Designing a minibinder for a Streptomyces crystallin-domain protein

A tryptophan stands out on the surface of the target, a beta/gamma crystallin domain-containing protein from Streptomyces. It begins a row of aromatic side chains along one strand, with an aspartate near each end.

Target sequence: MTSAALLTSLSLGATSASAINGVDCGPAEFLKLQVHDGAWGFEWCFANAGEYPFATILWATKIETGNNRVQWFGDGRWQPAQPIEKWTTFTWPNYPGGVRIDRIRIL

Starting binder, 65 residues: MKVSISVPGGPPIPVEADDMDFAQQAQLSAVRLAKRLAKEGKSPEELMKIAQREIERLKRKRRAA

The predicted pose of the binder on its target:
């Protein structure tokens, strides 16, 4: 890619921004995220590269990456610096209530 | 798409939604309502029913718009 900024005049023929989207949580190849708001839990699943922002303060207790490389945004940074690899179950044993998560990213 | 919601002490319940933006908004709104009503001593089963009704109400409202 040699064009300067791809902000507007893009030849938008680049990978049309295949945005991260919600999917069924059945198939193991999808990113599966366990989050909670107080005692209320949620299981949400995602496919395709991108960032998904959450609408409220949530706490993540488990990430199952499936066929994806994954980071989460919390405490002002994308973590981990080296993305969580495919086919990984990631948890925080030292934080039983999980970690704050503001966004999830598939690379 | 099928996602799930669980009430304190209860099992996960599937929620069918057309997209993730709606699923998130509806589930969180339903939880806010259920938390307010929990002060009335309602059981986990009652709270889940309240959350499910609110999600269905929001689905109908979205379609009517």
């Amino acid at each position: 890619m040699t064009s300067a900024a791809l902000l507007t005049s893009l030849s938008l023929g680049a990978t049309s921004a295949s945005a991260i989207n919600g999917v069924d949580c059945g198939p193991a190849e999808f990113l599966k995220l366990q989050v909670h708001d107080g005692a209320w839990g949620f299981e949400w699943c995602f496919a395709n590269a991108g960032e998904y922002p959450f609408a409220t303060i949530l706490w993540a207790t488990k990430i199952e990456t499936g066929n994806n490389r994954v980071q989460w945004f919390g405490d002002g940074r994308w973590q981990p610096a080296q993305p969580i690899e495919k086919w990984t179950t990631f948890t925080w044993p030292n934080y039983p209530g999980g970690v704050r998560i503001d966004r999830i990213r598939i690379l | 798409m099928k996602v799930s919601i669980s009430v304190p002490g209860g099992p996960p319940i599937p929620v069918e939604a057309d997209d993730m933006d709606f699923a998130q908004q509806a589930q969180l709104s339903a939880v806010r309502l259920a938390k307010r009503l929990a002060k009335e001593g309602k059981s986990p089963e009652e709270l889940m029913k309240i959350a499910q009704r609110e999600i269905e109400r929001l689905k109908r409202k979205r379609r009517a718009a």

All structures and binding effects described here are computed predictions, and none has been measured. The binder pairs its first strand with the target's backbone and lays its first helix over the target's Trp40, Phe42, Trp44 and Phe46, while its second helix also reaches Trp40. Each round makes substitutions in the template, meaning the best design so far.

Round 1. Problem: In the binder's first helix, Met20 rests against target Gly22, Trp44, Phe46 and Tyr52, Gln27 touches Phe42 and hydrogen-bonds to Trp44, and Lys35 touches Trp40 and forms a salt bridge with Asp37. What do Met20Tyr, Gln27Phe and Lys35Leu do together? Solution: The predicted effect is strongly negative, and the template stays. No reliable binding pose emerges. Two added rings may crowd the interface, and leucine cannot keep the salt bridge.

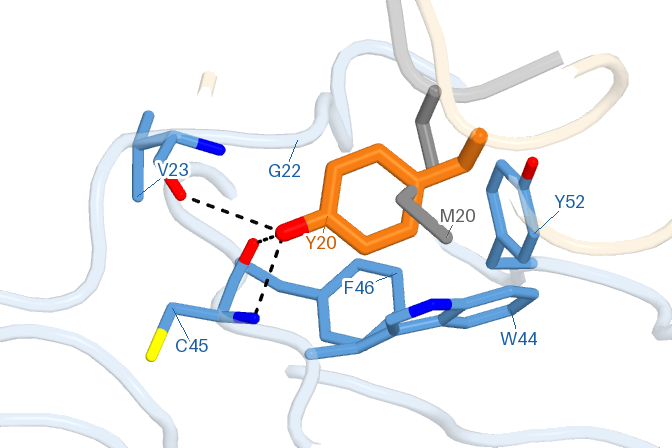
Met20Tyr is shown with the old side chain in gray, the new one in orange and target residues, including Trp44, Phe46 and Tyr52, in blue. Each close-up shows one of several predicted models, with close polar atoms joined by dashes; only those that persist from model to model count as bonds in the text.

Round 2. Problem: Binder Lys2 hydrogen-bonds through its backbone to target Asp24 and Cys25, Ile5 on the same strand touches Trp40 and Phe42, and helical Ala34 meets Trp40. How do Lys2Gln, Ile5Val and Ala34Arg fare? Solution: Their predicted effect is negative, so they are dropped. The binder's placement becomes uncertain. Arginine may be too large for alanine's space, though the three changes cannot be separated.

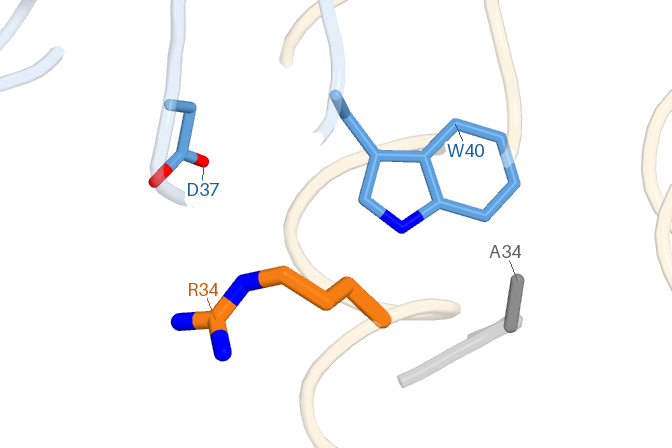
Ala34Arg appears near target Asp37 and Trp40, with the variant laid onto the earlier design's pose.

Round 3. Problem: Val31, in the binder's first helix, sits against target Trp40 and Phe42. What follows from Val31Thr? Solution: This single substitution has a strongly negative predicted effect and is discarded. The complex cannot be modelled with confidence. Threonine has nearly valine's shape but trades a methyl for a hydroxyl, so the likely cost is burying a polar group against two aromatic rings.

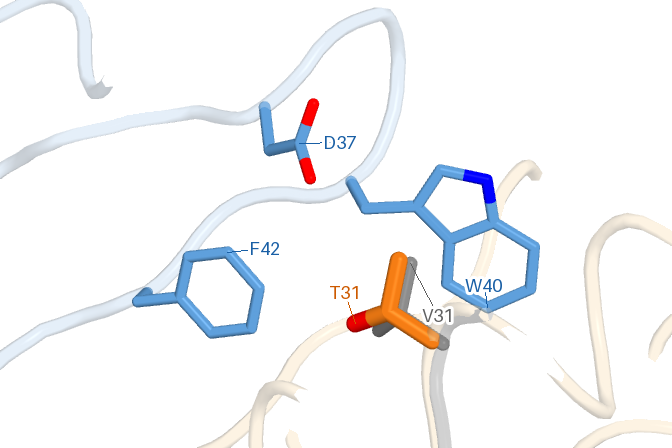
Val31Thr is shown with target Asp37, Trp40 and Phe42.

Round 4. Problem: Binder Lys35, one helical turn further on, pairs with target Asp37 and leans on Trp40. What does Lys35Arg do? Solution: The predicted effect is positive, and Arg35 enters the template. It keeps the salt bridge, gives up the Trp40 contact, and now also lies against Asp37 and hydrogen-bonds to its backbone. Arginine's broad, charged tip has several hydrogen-bond donors, which probably lets it hold side chain and backbone at once.

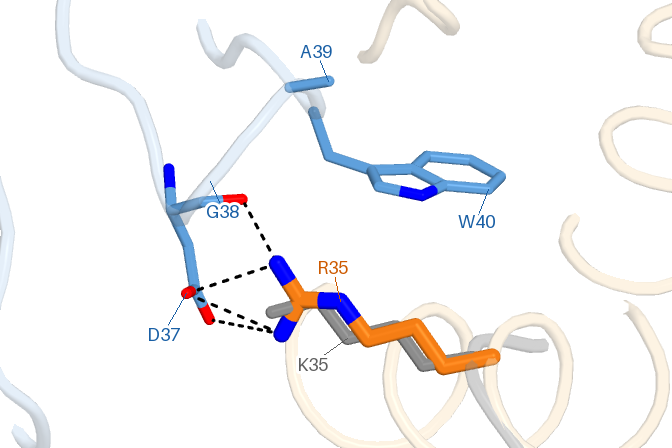
Lys35Arg is shown beside target Asp37, Gly38, Ala39 and Trp40.

Round 5. Problem: Along the binder's first helix, Leu28 touches target Phe42 and Thr56, Ala34 touches Trp40, and Arg35 holds Asp37. What comes of Leu28Pro, Ala34His and Arg35Glu? Solution: The template is retained, as the predicted effect is strongly negative. No dependable pose is found. Proline tends to break helices and glutamate should repel Asp37, so either could contribute, as could histidine's bulk.

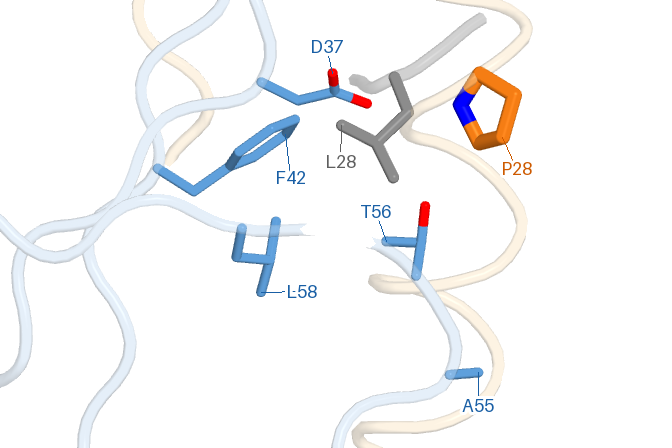
Leu28Pro is shown with target Phe42, Thr56 and Leu58.

Round 6. Problem: Met48, in the binder's second helix, only grazes target Trp40. What happens with Met48Lys? Solution: A large negative effect is predicted, and methionine stays. The variant has no convincing docked position. So slight a contact does not explain the result, but methionine may help pack the binder's own core, where a charge would be costly.

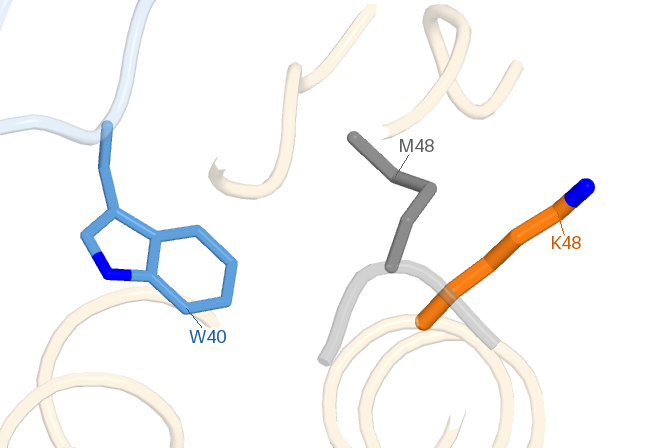
Met48Lys is shown near target Trp40.

Round 7. Problem: Binder Lys2 bonds through its backbone to target Asp24 and Cys25, and Ile5 touches Trp40 and Phe42. In the binder's first helix, Gln24 contacts target Trp44, Phe54 and Ala55 and hydrogen-bonds to Tyr52 and the Ala55 backbone. How do Lys2Arg, Ile5Met and Gln24Met perform? Solution: Together they have a negative predicted effect and are set aside. Arg2 and Met5 keep the old contacts. Met24 lies against target Trp44, Phe46 and Tyr52 without glutamine's hydrogen bonds, while binder Met20 loses its Trp44 contact and its backbone bond to Tyr52. This rearrangement suggests position 24 as the cause.

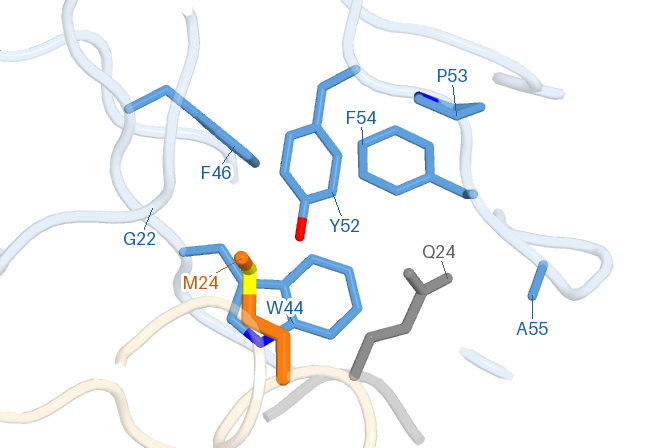
Gln24Met is shown among target Trp44, Phe46, Tyr52 and Ala55.

Round 8. Problem: Binder Met1 touches target Gly22 and Val23, Lys2 makes backbone bonds to Asp24 and Cys25, and Pro8, in the loop after the strand, touches Ala39. What do Met1Val, Lys2Tyr and Pro8Gly bring? Solution: The predicted effect is strongly negative, and none is kept. With the pose uncertain, explanations are tentative: valine has less reach than methionine, and glycine may loosen a loop that proline stiffens.

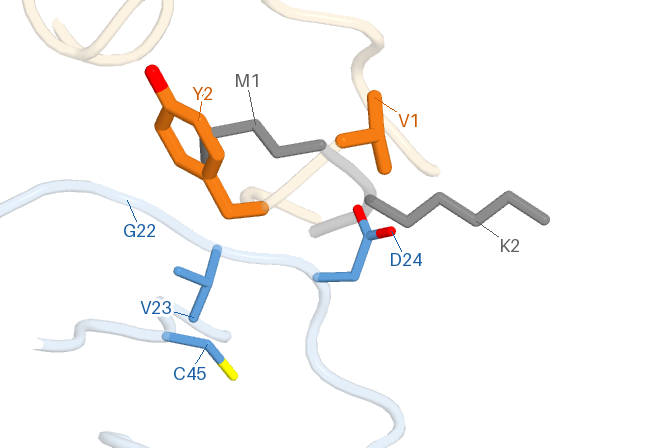
Lys2Tyr and Met1Val are shown with target Gly22, Val23, Asp24 and Cys45.

Round 9. Problem: Binder Arg35 engages both the side chain and the backbone of target Asp37. What is the result of Arg35Asn? Solution: Arginine stays, because the predicted effect is strongly negative. Asn35 makes a hydrogen bond to target Trp40 but loses every Asp37 contact. A short, neutral amide apparently cannot replace a long, positive side chain here.

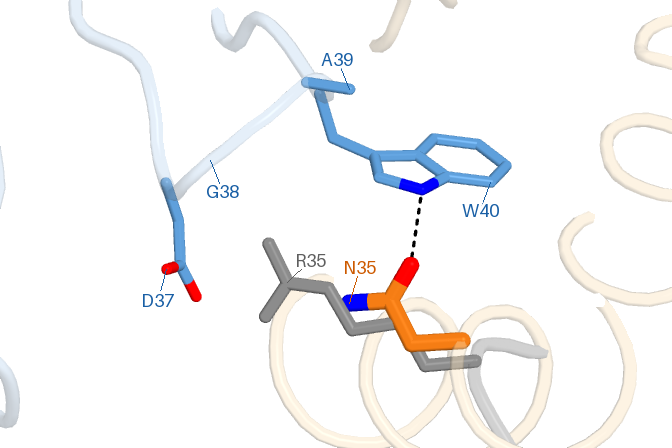
Arg35Asn is shown beside target Asp37 and Trp40.

Round 10. Problem: Binder Ser4 pairs backbone to backbone with target Glu43, while Arg35 bridges to Asp37. How does the design respond to Ser4Gln and Arg35Glu? Solution: The pair has a large negative predicted effect and is left behind. No trustworthy pose results. Charge repulsion from Asp37 would fit the other results at position 35, although Gln4 may share responsibility.

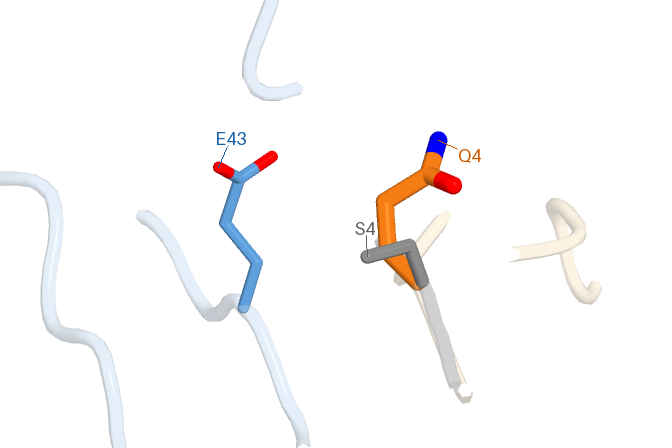
Ser4Gln is shown next to target Glu43.

Round 11. Problem: Binder Lys2 makes backbone bonds to target Asp24 and Cys25, and Gln27 touches Phe42 and hydrogen-bonds to Trp44. What do Lys2Asn and Gln27Met do? Solution: Their predicted effect is positive, and both join the template. Asn2 keeps the backbone bonds, Met27 lies against both Phe42 and Trp44, and binder Met1 gains contact with target Asp24. A flexible, nonpolar chain may suit these rings better than an amide does, but neither substitution is tested alone.

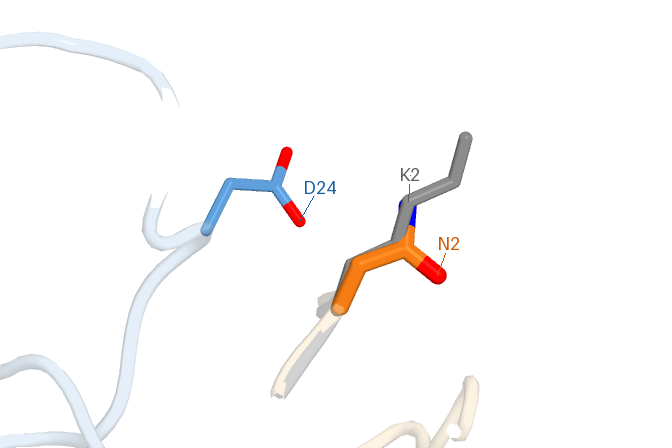
Lys2Asn is shown next to target Asp24.

Round 12. Problem: Binder Gln24 sits by target Trp44 and hydrogen-bonds to Tyr52 and Ala55, while Val31 meets Trp40 and Phe42. What follows from Gln24Asp and Val31Trp? Solution: The predicted effect is strongly negative, leaving the template unchanged. The binder cannot be placed reliably. Aspartate may be too short and too charged for its aromatic surroundings, and tryptophan may overfill valine's space.

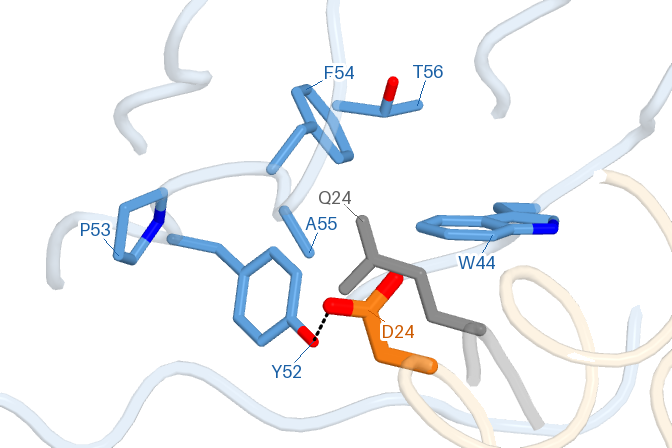
Gln24Asp is shown among target Trp44, Tyr52, Phe54 and Ala55.

Round 13. Problem: Lys61, in the binder's second helix, has no consistent contact with the target. What does Lys61Glu do? Solution: The predicted effect is about neutral, and the template keeps lysine. Glu61 likewise makes no lasting contact, so this charge reversal is probably too far from the interface to matter.

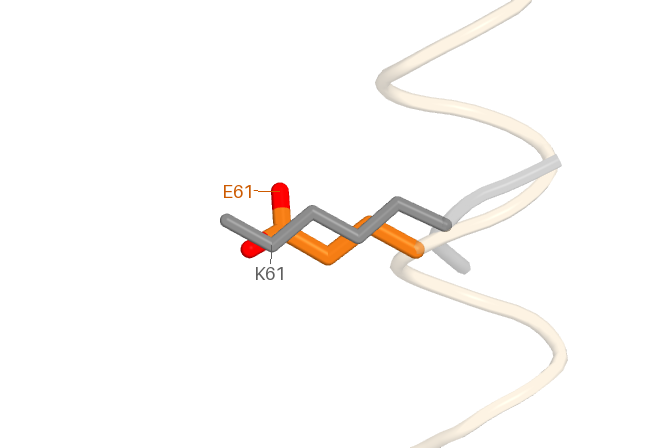
Lys61Glu is shown with no target residue close enough to be drawn.

Round 14. Problem: Binder Met1 touches target Gly22, Val23 and Asp24, Ile5 touches Trp40 and Phe42, and Leu47 in the second helix meets Trp40. How do Met1Phe, Ile5Leu and Leu47Met fare? Solution: A negative effect is predicted, and the set is not adopted. All three new side chains keep the same partners, so the contacts leave the decline unexplained.

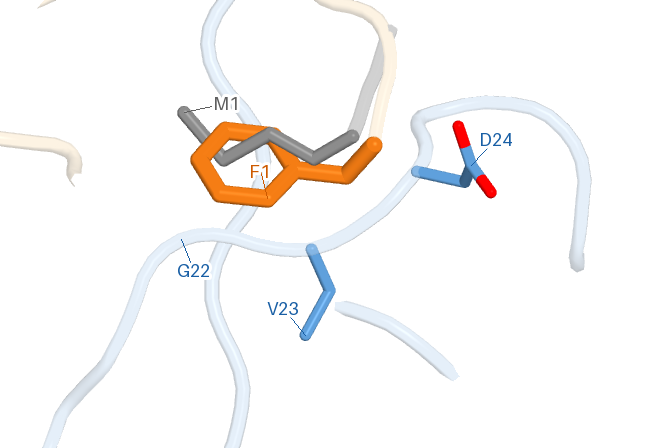
Met1Phe is shown with target Gly22, Val23 and Asp24.

Round 15. Problem: Binder Gln24 still contacts target Trp44, Phe54 and Ala55, with hydrogen bonds to Tyr52 and the Ala55 backbone. What does Gln24Met do alone? Solution: Its predicted effect is negative, so glutamine remains. Met24 again settles against Trp44, Phe46 and Tyr52 without those bonds. Binder Met20 and Asp21 gain contacts along target residues 21 to 23, but binder Met1 loses its own. Glutamine's shape and polar tip may help seat the helix.

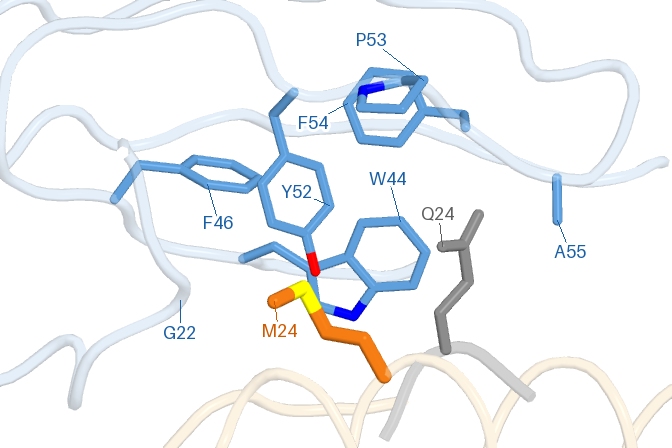
Gln24Met is shown with target Trp44, Phe46, Tyr52 and Phe54.

Round 16. Problem: Binder Ile5 touches target Trp40 and Phe42, Val7 in the loop touches Trp40, and Leu28 touches Phe42 and Thr56. What comes of Ile5Leu, Val7Tyr and Leu28Phe? Solution: The predicted effect is positive, and all three pass into the template. Leu5 keeps the same partners, Tyr7 adds target Ala39, and Phe28 adds Trp44, Ala55 and Leu58. Binder Gln24 shifts its packing from Ala55 to Tyr52. The larger rings plausibly cover more nonpolar surface, though the credit belongs to the set.

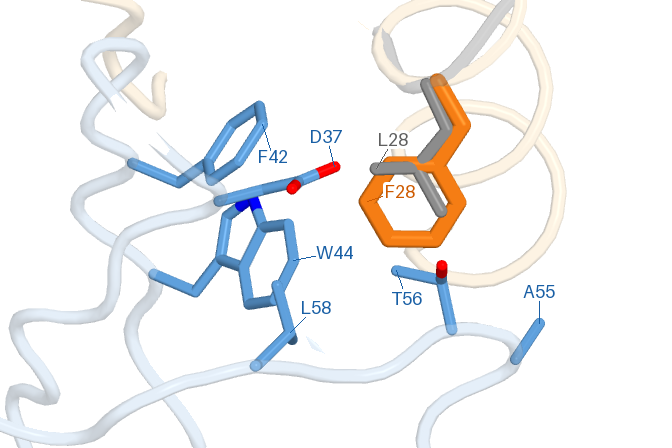
Leu28Phe is shown among target Phe42, Trp44, Ala55, Thr56 and Leu58.

Round 17. Problem: Binder Asn2 hydrogen-bonds through its backbone to target Asp24 and Cys25. What happens with Asn2Arg? Solution: The substitution has a positive predicted effect and is carried forward. The backbone bonds persist and binder Phe28 loses its Ala55 contact, which does not explain the gain. Attraction to the acidic Asp24 is possible, but no salt bridge appears, and round 11 improves despite removing a lysine here.

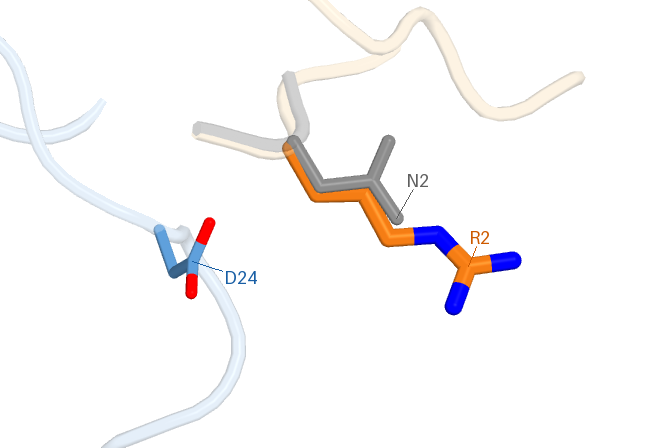
Asn2Arg is shown next to target Asp24.

Round 18. Problem: Binder Leu5 rests on target Trp40 and Phe42, and Gln24 now rests on Trp44 and Tyr52. What do Leu5Tyr and Gln24Val do? Solution: Their predicted effect is strongly negative, and the template stands. Both new residues keep those partners, but binder Ser6 loses a hydrogen bond to the target's Gly41 backbone, and binder Asp21 loses its backbone bond to Tyr52. A bulkier ring and a shorter, branched side chain may push their neighbours out of alignment.

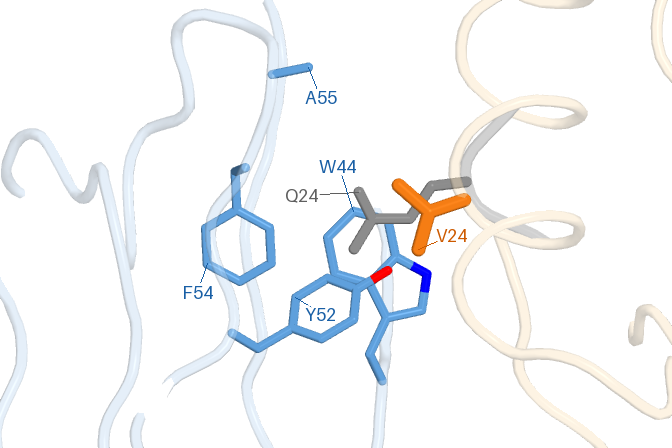
Gln24Val is shown with target Trp44, Tyr52, Phe54 and Ala55.

The best design is the template from round 17, predicted to be far better than the start. Relative to the starting binder, it carries Lys2Arg, Ile5Leu, Val7Tyr, Gln27Met, Leu28Phe and Lys35Arg, and its interface is modelled with confidence.

Final binder: MRVSLSYPGGPPIPVEADDMDFAQQAMFSAVRLARRLAKEGKSPEELMKIAQREIERLKRKRRAA

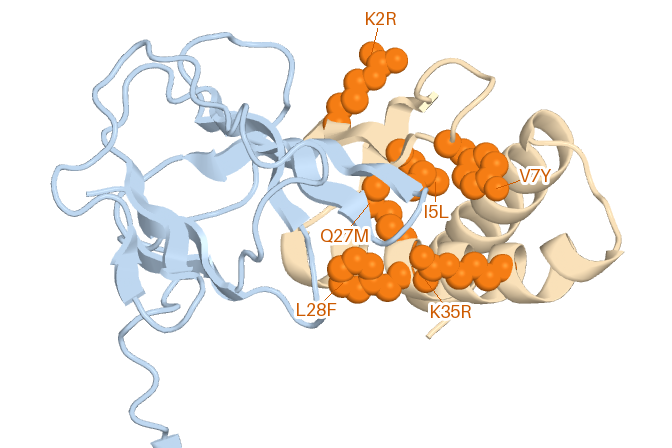
The whole final complex is shown with the target in pale blue, the binder in pale orange and the side chains that differ from the start as orange spheres.

The predictions favor a binder that covers the target's aromatic row with well-fitted, largely nonpolar side chains. Binder Leu5, Tyr7, Val31, Ala34, Leu47, Met48 and Ala51 surround target Trp40, while Met27 and Phe28 cover Phe42, and Val3, Met20 and Phe28 meet Trp44. Backbone hydrogen bonds from binder positions 2, 4 and 6 align the first strand with target Cys25, Glu43 and Gly41. Single substitutions support three polar choices in the binder: arginine at 35 to engage target Asp37, glutamine over methionine at 24 beside Trp44 and Tyr52, and arginine over asparagine at 2.

The predictions disfavor a hydroxyl at binder position 31, a lysine at 48 and a short, neutral side chain at 35. Less certainly, because the evidence comes from combined substitutions, they also argue against an acid facing target Asp37, a proline within the first helix, and bulky residues at binder positions 31 and 34, where small nonpolar side chains fit against the target's Trp40.